Researcher: The target is a bacterial helix-turn-helix transcriptional regulator, or possibly one domain of it, and the site spans several helices and their adjoining loops.

The target sequence is: MAKLNAKLRAFGQAVRSERERQAISQEELADRAGLDRSYVGGVERGERNIGLLNIVKLSEALHVSPGVFFNMERSHG

The starting binder is this nanobody: QVQLQESGGGLVQPGGSLRLSCAASGSITDSNLVGWYRQAPGKQREPVAISLSGGITWYAEPVKGRFTISRDNAQNKVYLQMNSLKPEDTAVYYCWLFDLETWESSWGQGTQVTVSS

The two are predicted to dock like this:
Amino acid sequence: MAKLNAKLRAFGQAVRSERERQAISQEELADRAGLDRSYVGGVERGERNIGLLNIVKLSEALHVSPGVFFNMERSHG
Amino acid sequence: QVQLQESGGGLVQPGGSLRLSCAASGSITDSNLVGWYRQAPGKQREPVAISLSGGITWYAEPVKGRFTISRDNAQNKVYLQMNSLKPEDTAVYYCWLFDLETWESSWGQGTQVTVSS
């Protein structure tokens, strides 16, 4: 339970960071991804266990690879 | 920790093809994202192709339509078929695996692909 929540929060923070870097709203991200705004908000807050297809939808909406959401550790690339 | 080893790189003329292979020391399962990244001299490592489970794939724009990622879970291998190669594809190609259960990345040591006349 606690380990899953920490992973969901880490993923959600990665999504939020990339969206904010691009200066777009949760509503705009949801529209681009074909997802509901409240769902995107929940994902970003770590409250939803996102499925793999929706991970790809988010990555395509943000024009990044899905790997961006999993390479948030401090490392130079 | 899963160990990854790439093979299949080499020198090829523009327009040619190569197939990269990546052997994993452990099982590749539906809990694994697998993919290929590349790093050209003086550039940052960049994603090329990523395979999620269920047949879901992602490709970087410069390679769409030319590269195809696949996996063979029975043999614990990941492949990258590279067609219509261009000099801009010259790079060291790295196999990547991310384990959603352990939240850990694994990287291969890389294989050089050189596209030149």

Modeller: Every structure and binding effect here is a model's prediction, not an experimental finding. Numbering runs sequentially along each chain, without an antibody scheme.

Researcher: The first design is T102E/W103L, in the binder's CDR3. T102 grazes target K7, while W103 rests on K7 and F70. What is the binding consequence?

Modeller: Decline, as predicted. The variant has no reliable pose, so the starting design stays. Leucine may cover too little of the surface that tryptophan reaches, though either mutation could be responsible.

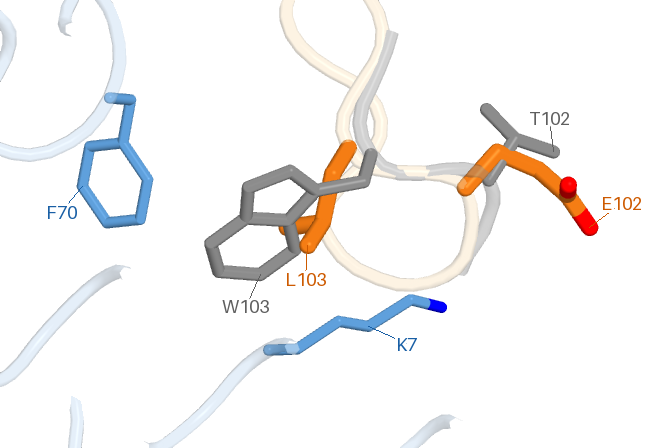
T102E/W103L is overlaid on the earlier pose, with old side chains gray, new ones orange, and target K7 and F70 blue. These views use one predicted model apiece and draw its polar contacts as dashes; the text counts only contacts that most of the models share.

Researcher: In L33M/E101R, CDR1's L33 touches target F70, and CDR3's E101 makes a backbone hydrogen bond to target K7. Characterise the outcome.

Modeller: Predicted binding is about unchanged, so neither mutation is kept. M33 adds target L52, while R101 holds no steady contact. The pose shifts, bringing binder Y37 onto target G67 and N71 as CDR2 loses target L53 and V56. These changes may cancel out.

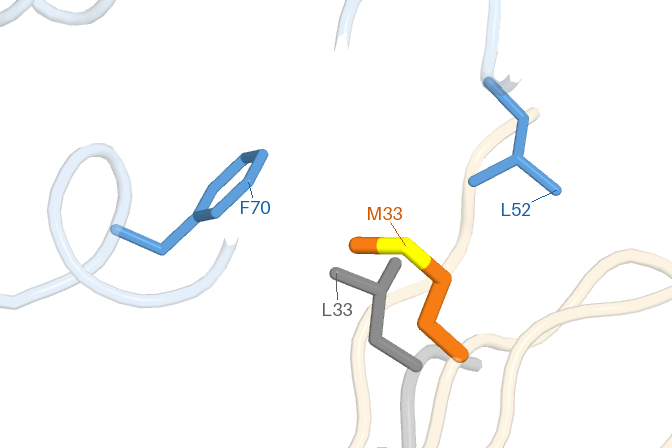
L33M is shown beside target L52 and F70.

Researcher: Binder L52, in CDR2, lies against target L52 and V56, and CDR3's S105 brushes target N71. Would L52F/S105F be preferred over the running best?

Modeller: No, the running best is predicted to bind better. The variant cannot be placed confidently. Either added ring might crowd the interface.

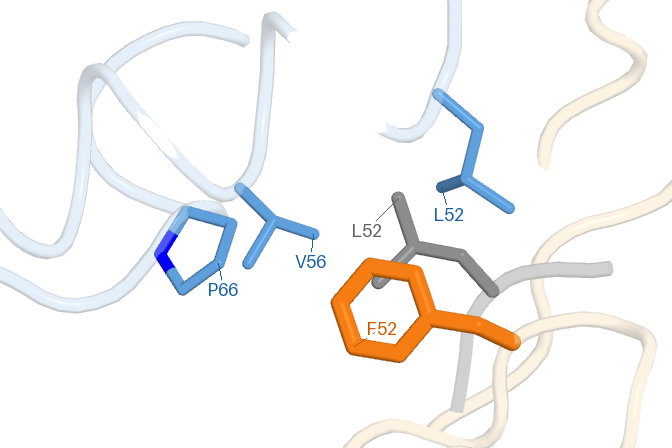
L52F is shown with target L52, V56 and P66.

Researcher: L52Y/F98W changes that same leucine and CDR3's F98, which packs against target F70. Is it a gain or a loss?

Modeller: Seemingly a loss, in the prediction, with no dependable pose. Both side chains grow, so excess bulk is plausible, but their effects cannot be separated.

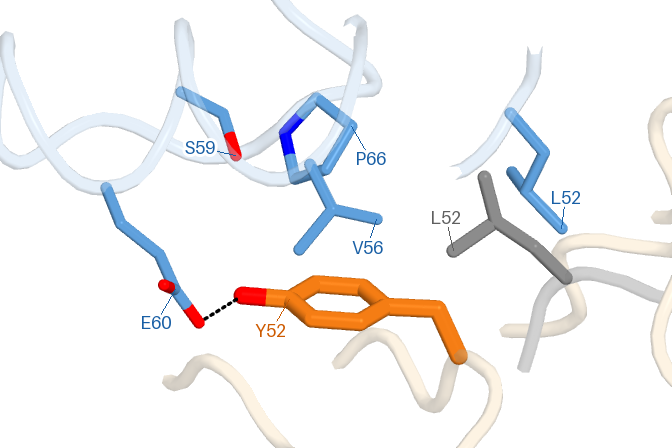
L52Y appears with target L52, V56, S59, E60 and P66.

Researcher: CDR2's W58 sits on target S65 and P66, and binder W103 on target K7 and F70. Tell me if W58V/W103Y compromises binding.

Modeller: Yes, modelled binding is compromised, and the pose is uncertain. Shrinking both tryptophans may give up too much buried surface.

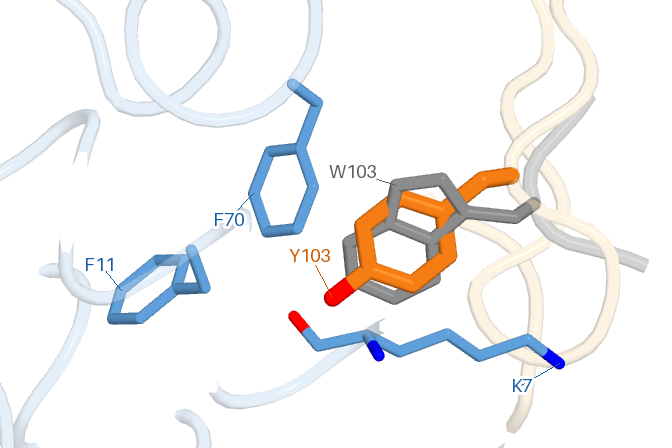
W103Y is overlaid on the earlier pose near target K7, F11 and F70.

Researcher: What about W103Q alone, replacing the ring that meets target K7 and F70? Describe the predicted consequence.

Modeller: Decline. No convincing pose emerges. This isolates position 103 and suggests that polar glutamine cannot replace a broad ring against phenylalanine and lysine's hydrocarbon stem.

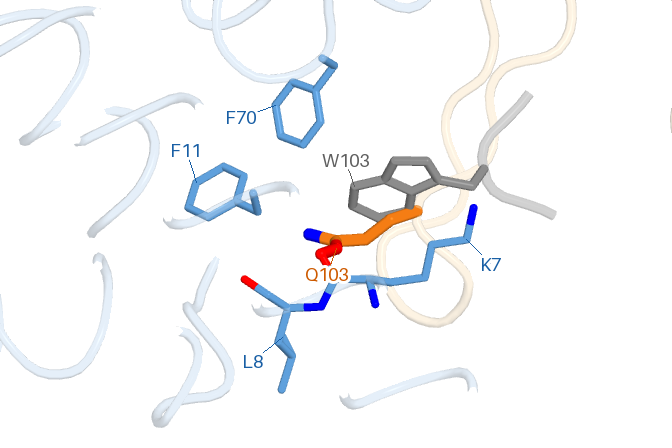
W103Q is shown with target K7, L8, F11 and F70.

Researcher: W58Y alone replaces the CDR2 ring lying on target S65 and P66. How would you characterise the outcome?

Modeller: Greatly improved predicted binding, making this the running best. Y58 keeps target P66 and hydrogen-bonds to E60. The pose shifts, and framework Y37 packs against target G67 and N71, hydrogen-bonding to the G67 backbone, while binder P47, L52 and I56 lose some packing. Tyrosine probably suits this spot by offering a ring to proline and a hydroxyl to glutamate.

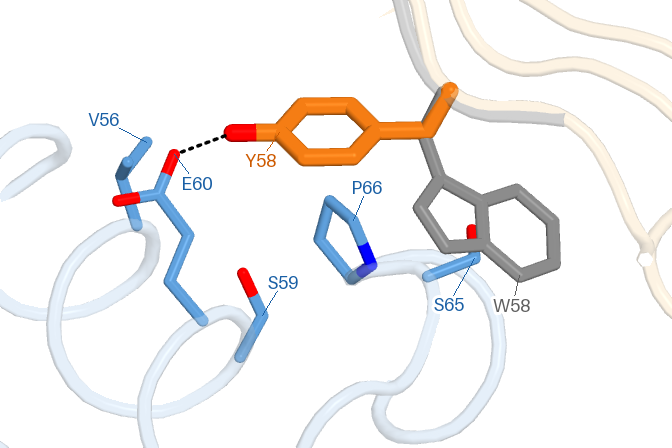
W58Y is shown with the old binder overlaid on the new pose, near target E60, S65 and P66.

Researcher: With Y58 carried forward, consider L33Y/T102S. Binder L33 contacts target F70, and T102 skims target K7. Would it be preferred?

Modeller: No, the running best is expected to bind far better. Y33 reaches target L52, I55 and F70, and S102 still skims K7. These contacts do not explain the drop.

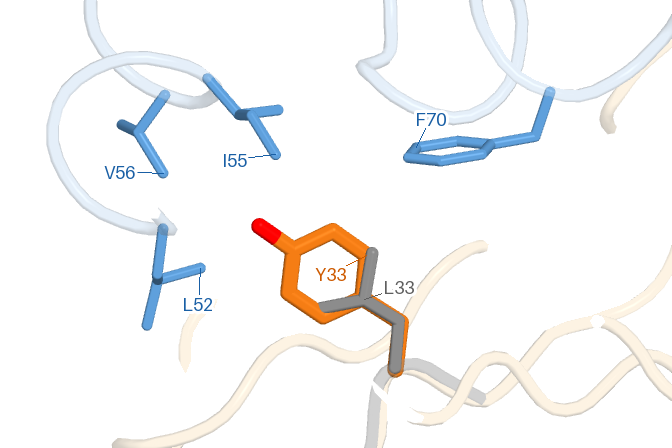
L33Y appears with target L52, I55, V56 and F70.

Researcher: L33Y/E104T changes the leucine on target F70 together with CDR3's E104, which forms a salt bridge with target K7. Gain or loss?

Modeller: Seemingly a large loss of predicted binding, without a trustworthy pose. Threonine cannot preserve the charge pairing, which may contribute, but Y33 could share the blame.

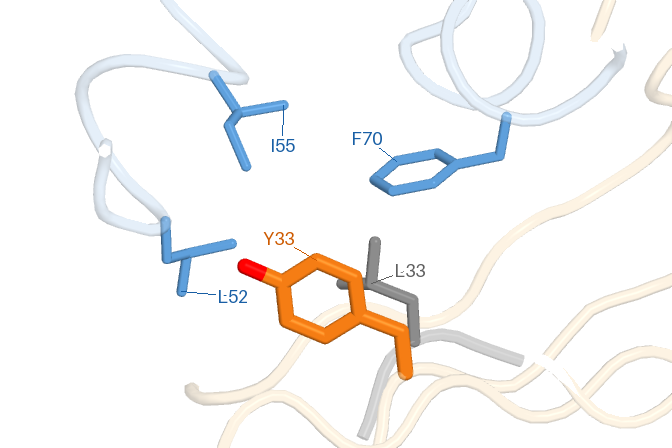
L33Y is shown beside target L52, I55 and F70.

Researcher: Binder L33 meets target F70. W103 now nestles among target L4, K7, L8, F11, I50 and F70, with a backbone hydrogen bond to K7. Does L33N/W103L compromise binding?

Modeller: Yes, computed binding is severely compromised, and no pose is convincing. Leucine probably underfills that hydrophobic pocket, while asparagine brings polarity to a nonpolar surface. Either could matter.

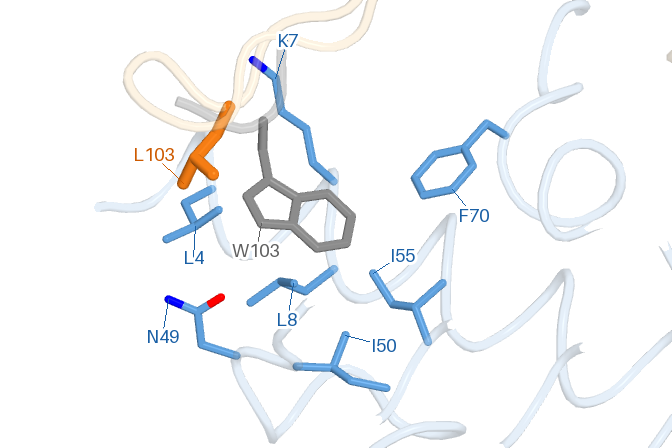
W103L is overlaid on the earlier pose among target L4, K7, L8, I50 and F70.

Researcher: In D30S/L100V, CDR1's D30 has no stable target contact, and CDR3's L100 leans on target L52. What is the predicted consequence?

Modeller: Improvement. Both mutations join the running best. V100 contacts target G51 and L52, while S30 remains unengaged. Framework Y37, Q44 and R45 gain target F70, M72 and the N71 backbone, respectively, though binder L33, R45 and L52 lose other contacts. The smaller valine may let the binder settle differently, but removing the aspartate's charge could also help.

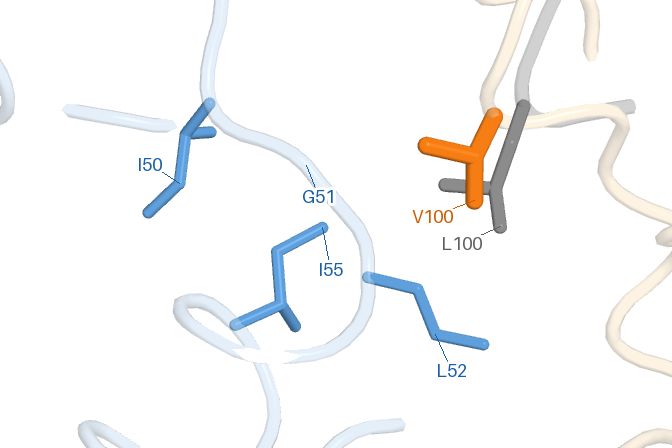
L100V is shown with target I50, G51, L52 and I55.

Researcher: G55D/E104T alters a CDR2 glycine with no lasting target contact and the glutamate paired with target K7. Characterise the outcome.

Modeller: Impaired binding is predicted, so neither is kept. D55 finds no steady partner, and T104 only grazes K7. The lost salt bridge is a likely cause, although replacing a flexible glycine might also cost something.

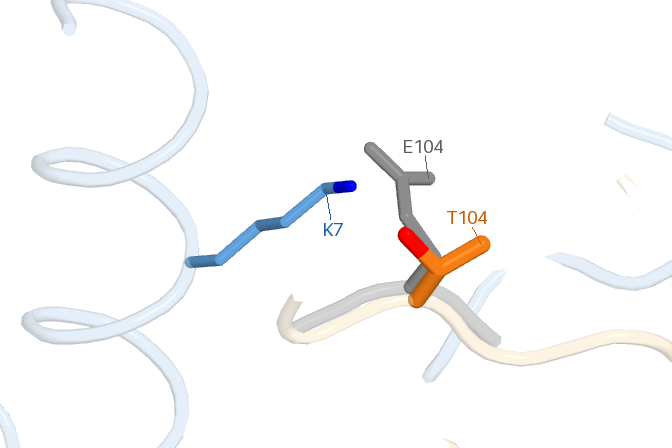
E104T is shown beside target K7.

Researcher: Binder L33 now rests on target L52, and CDR2's G54 has no consistent contact. Would L33Y/G54E be preferred over the running best?

Modeller: Yes, it is predicted to bind better, and both mutations carry forward. Y33 spans target L52, I55 and F70, while E54 has no steady partner. Binder L52 regains target L52, and framework contacts rearrange. The earlier Y33 designs that fare badly carry L100, so V100 may make room for the ring. That is tentative, because the accompanying mutations differ too.

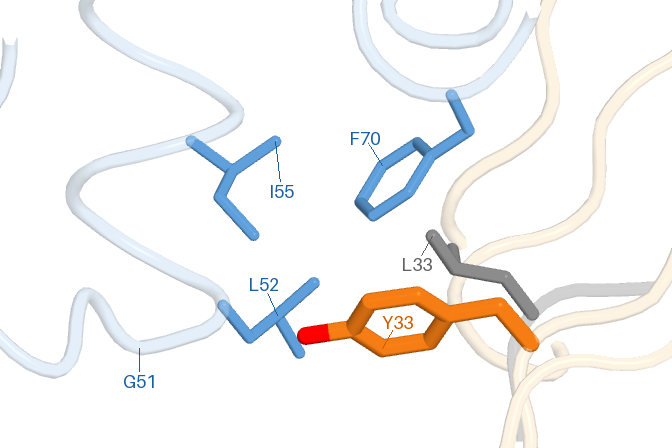
L33Y appears with target G51, L52, I55 and F70.

Researcher: Y33R/S53K replaces that tyrosine on target L52, I55 and F70, plus a CDR2 serine lightly touching target L52. Is that a gain or a loss?

Modeller: Seemingly a heavy loss, as modelled, with no reliable placement. Positive charges are probably costly to bury against this hydrophobic patch, though neither mutation is isolated.

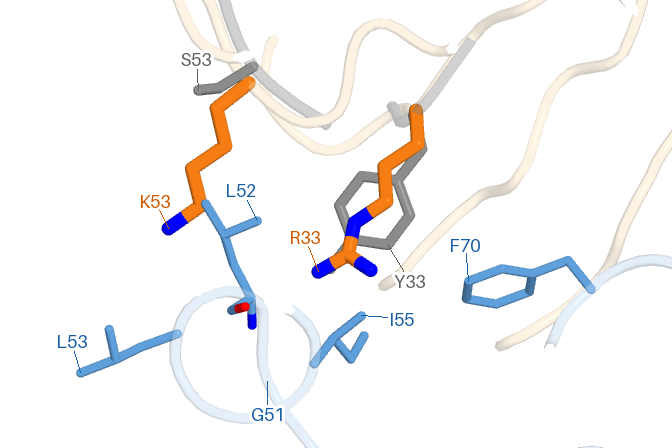
Y33R/S53K is overlaid on the earlier pose near target L52, L53, I55 and F70.

Researcher: Y33M changes only the ring covering target L52, I55 and F70. Tell me if it compromises binding.

Modeller: Yes, predicted binding suffers greatly. M33 touches target L52, P66 and F70 but misses I55. Binder Y37 and R45 lose their hold on target N71, although Y58 and V100 gain packing. In this setting, a rigid ring may support the interface better than a flexible chain.

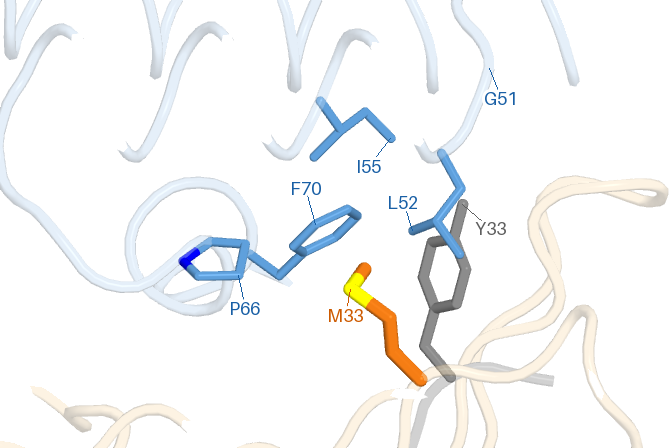
Y33M is shown with target L52, I55, P66 and F70.

Researcher: L52V shortens the binder leucine now lying against target L52 and P66. Give me the consequence.

Modeller: Decline, and the predicted drop is steep. V52 contacts target V56 instead. Binder Y33 gains a hydrogen bond to the target L52 backbone but leaves F70, and framework contacts with target N71 are lost. Valine may lack the reach this position needs.

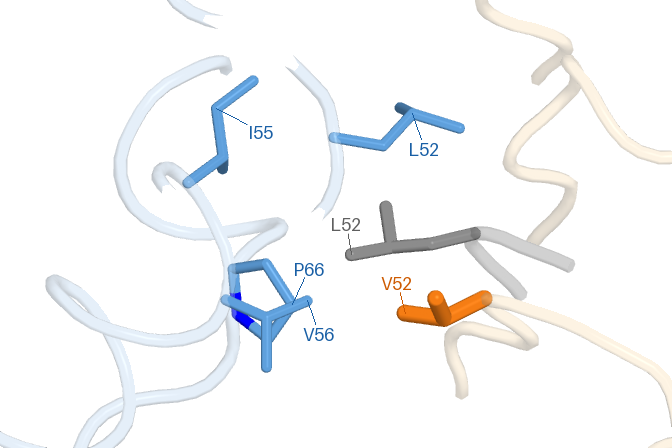
L52V appears with target L52, I55, V56 and P66.

Researcher: F98D replaces the CDR3 phenylalanine that lies against target F70. Characterise the outcome.

Modeller: Greatly impaired binding is predicted, with no credible pose. Trading an aromatic contact for a charge beside a nonpolar ring is the likely cause.

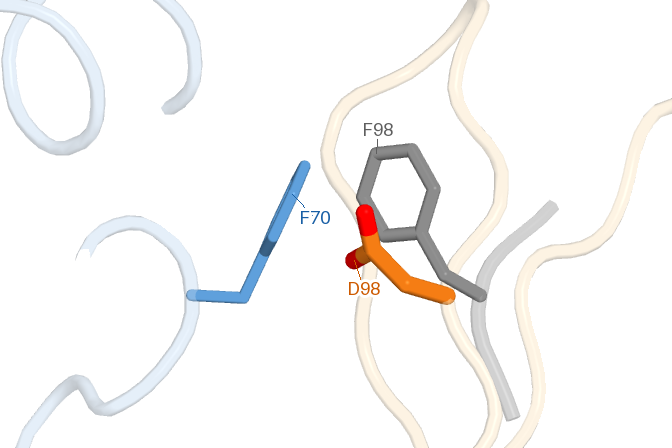
F98D is overlaid on the earlier pose beside target F70.

Researcher: L52I swaps the binder leucine on target L52 and P66 for its isomer. Would it be preferred?

Modeller: No, the running best has far better predicted binding. I52 keeps target L52 but trades P66 for V56. Despite some new contacts elsewhere, binder Y33 leaves target F70, and binder R45 loses its hydrogen bonds to target N71. Isoleucine and valine both branch near the backbone, so shape seems to matter beyond size.

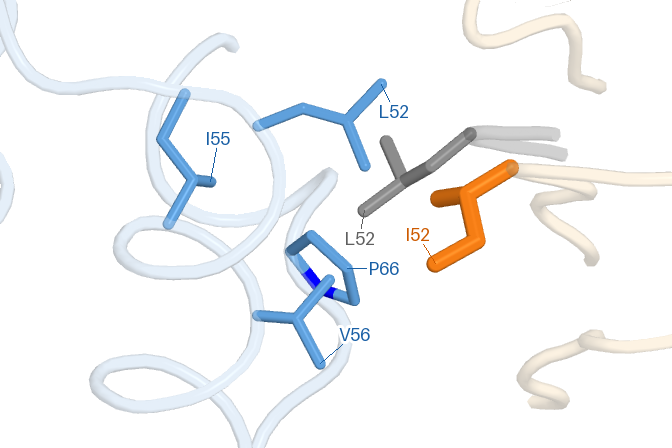
L52I is shown with target L52, I55, V56 and P66.

Researcher: Which design is best overall?

Modeller: The one carrying D30S/L33Y/G54E/W58Y/L100V. It is predicted to bind far better than the start, with a confidently modelled interface.

Its sequence is: QVQLQESGGGLVQPGGSLRLSCAASGSITSSNYVGWYRQAPGKQREPVAISLSEGITYYAEPVKGRFTISRDNAQNKVYLQMNSLKPEDTAVYYCWLFDVETWESSWGQGTQVTVSS

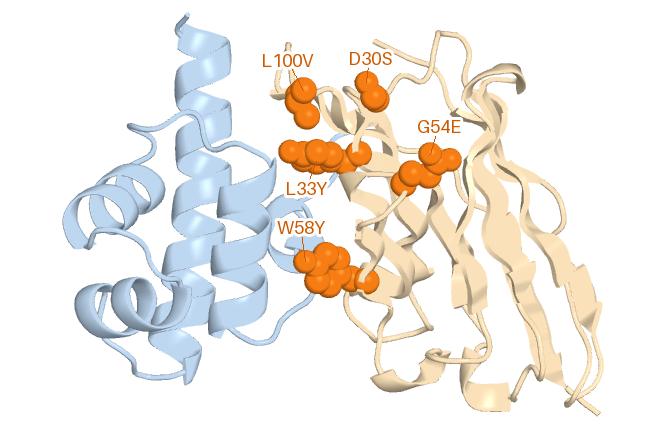
The final complex shows the target in pale blue, the binder in pale orange and the mutated side chains as orange spheres.

Researcher: What does this target want from a binder?

Modeller: The predictions favor aromatic side chains over its hydrophobic surface. Binder W103 fills the pocket of target L4, K7, L8, F11 and I50. Binder Y33, W96 and F98 gather around target F70, although Y33 is favored only in the design that also has S30, E54 and V100. Binder position 52 favors leucine, against target L52 and P66.

Around that core, they favor matched polar partners: binder Y58 for target E60, binder E104 for target K3 and K7, and framework Y37 and R45 for target G67 and N71. Only W58Y shows its benefit in isolation.

They argue against shrinking W103, placing charges on the hydrophobic patch, swapping Y33 for methionine, or using valine or isoleucine at binder position 52. Aromatics at that position and removal of the E104 charge also look unfavorable, though that evidence comes only from paired mutations.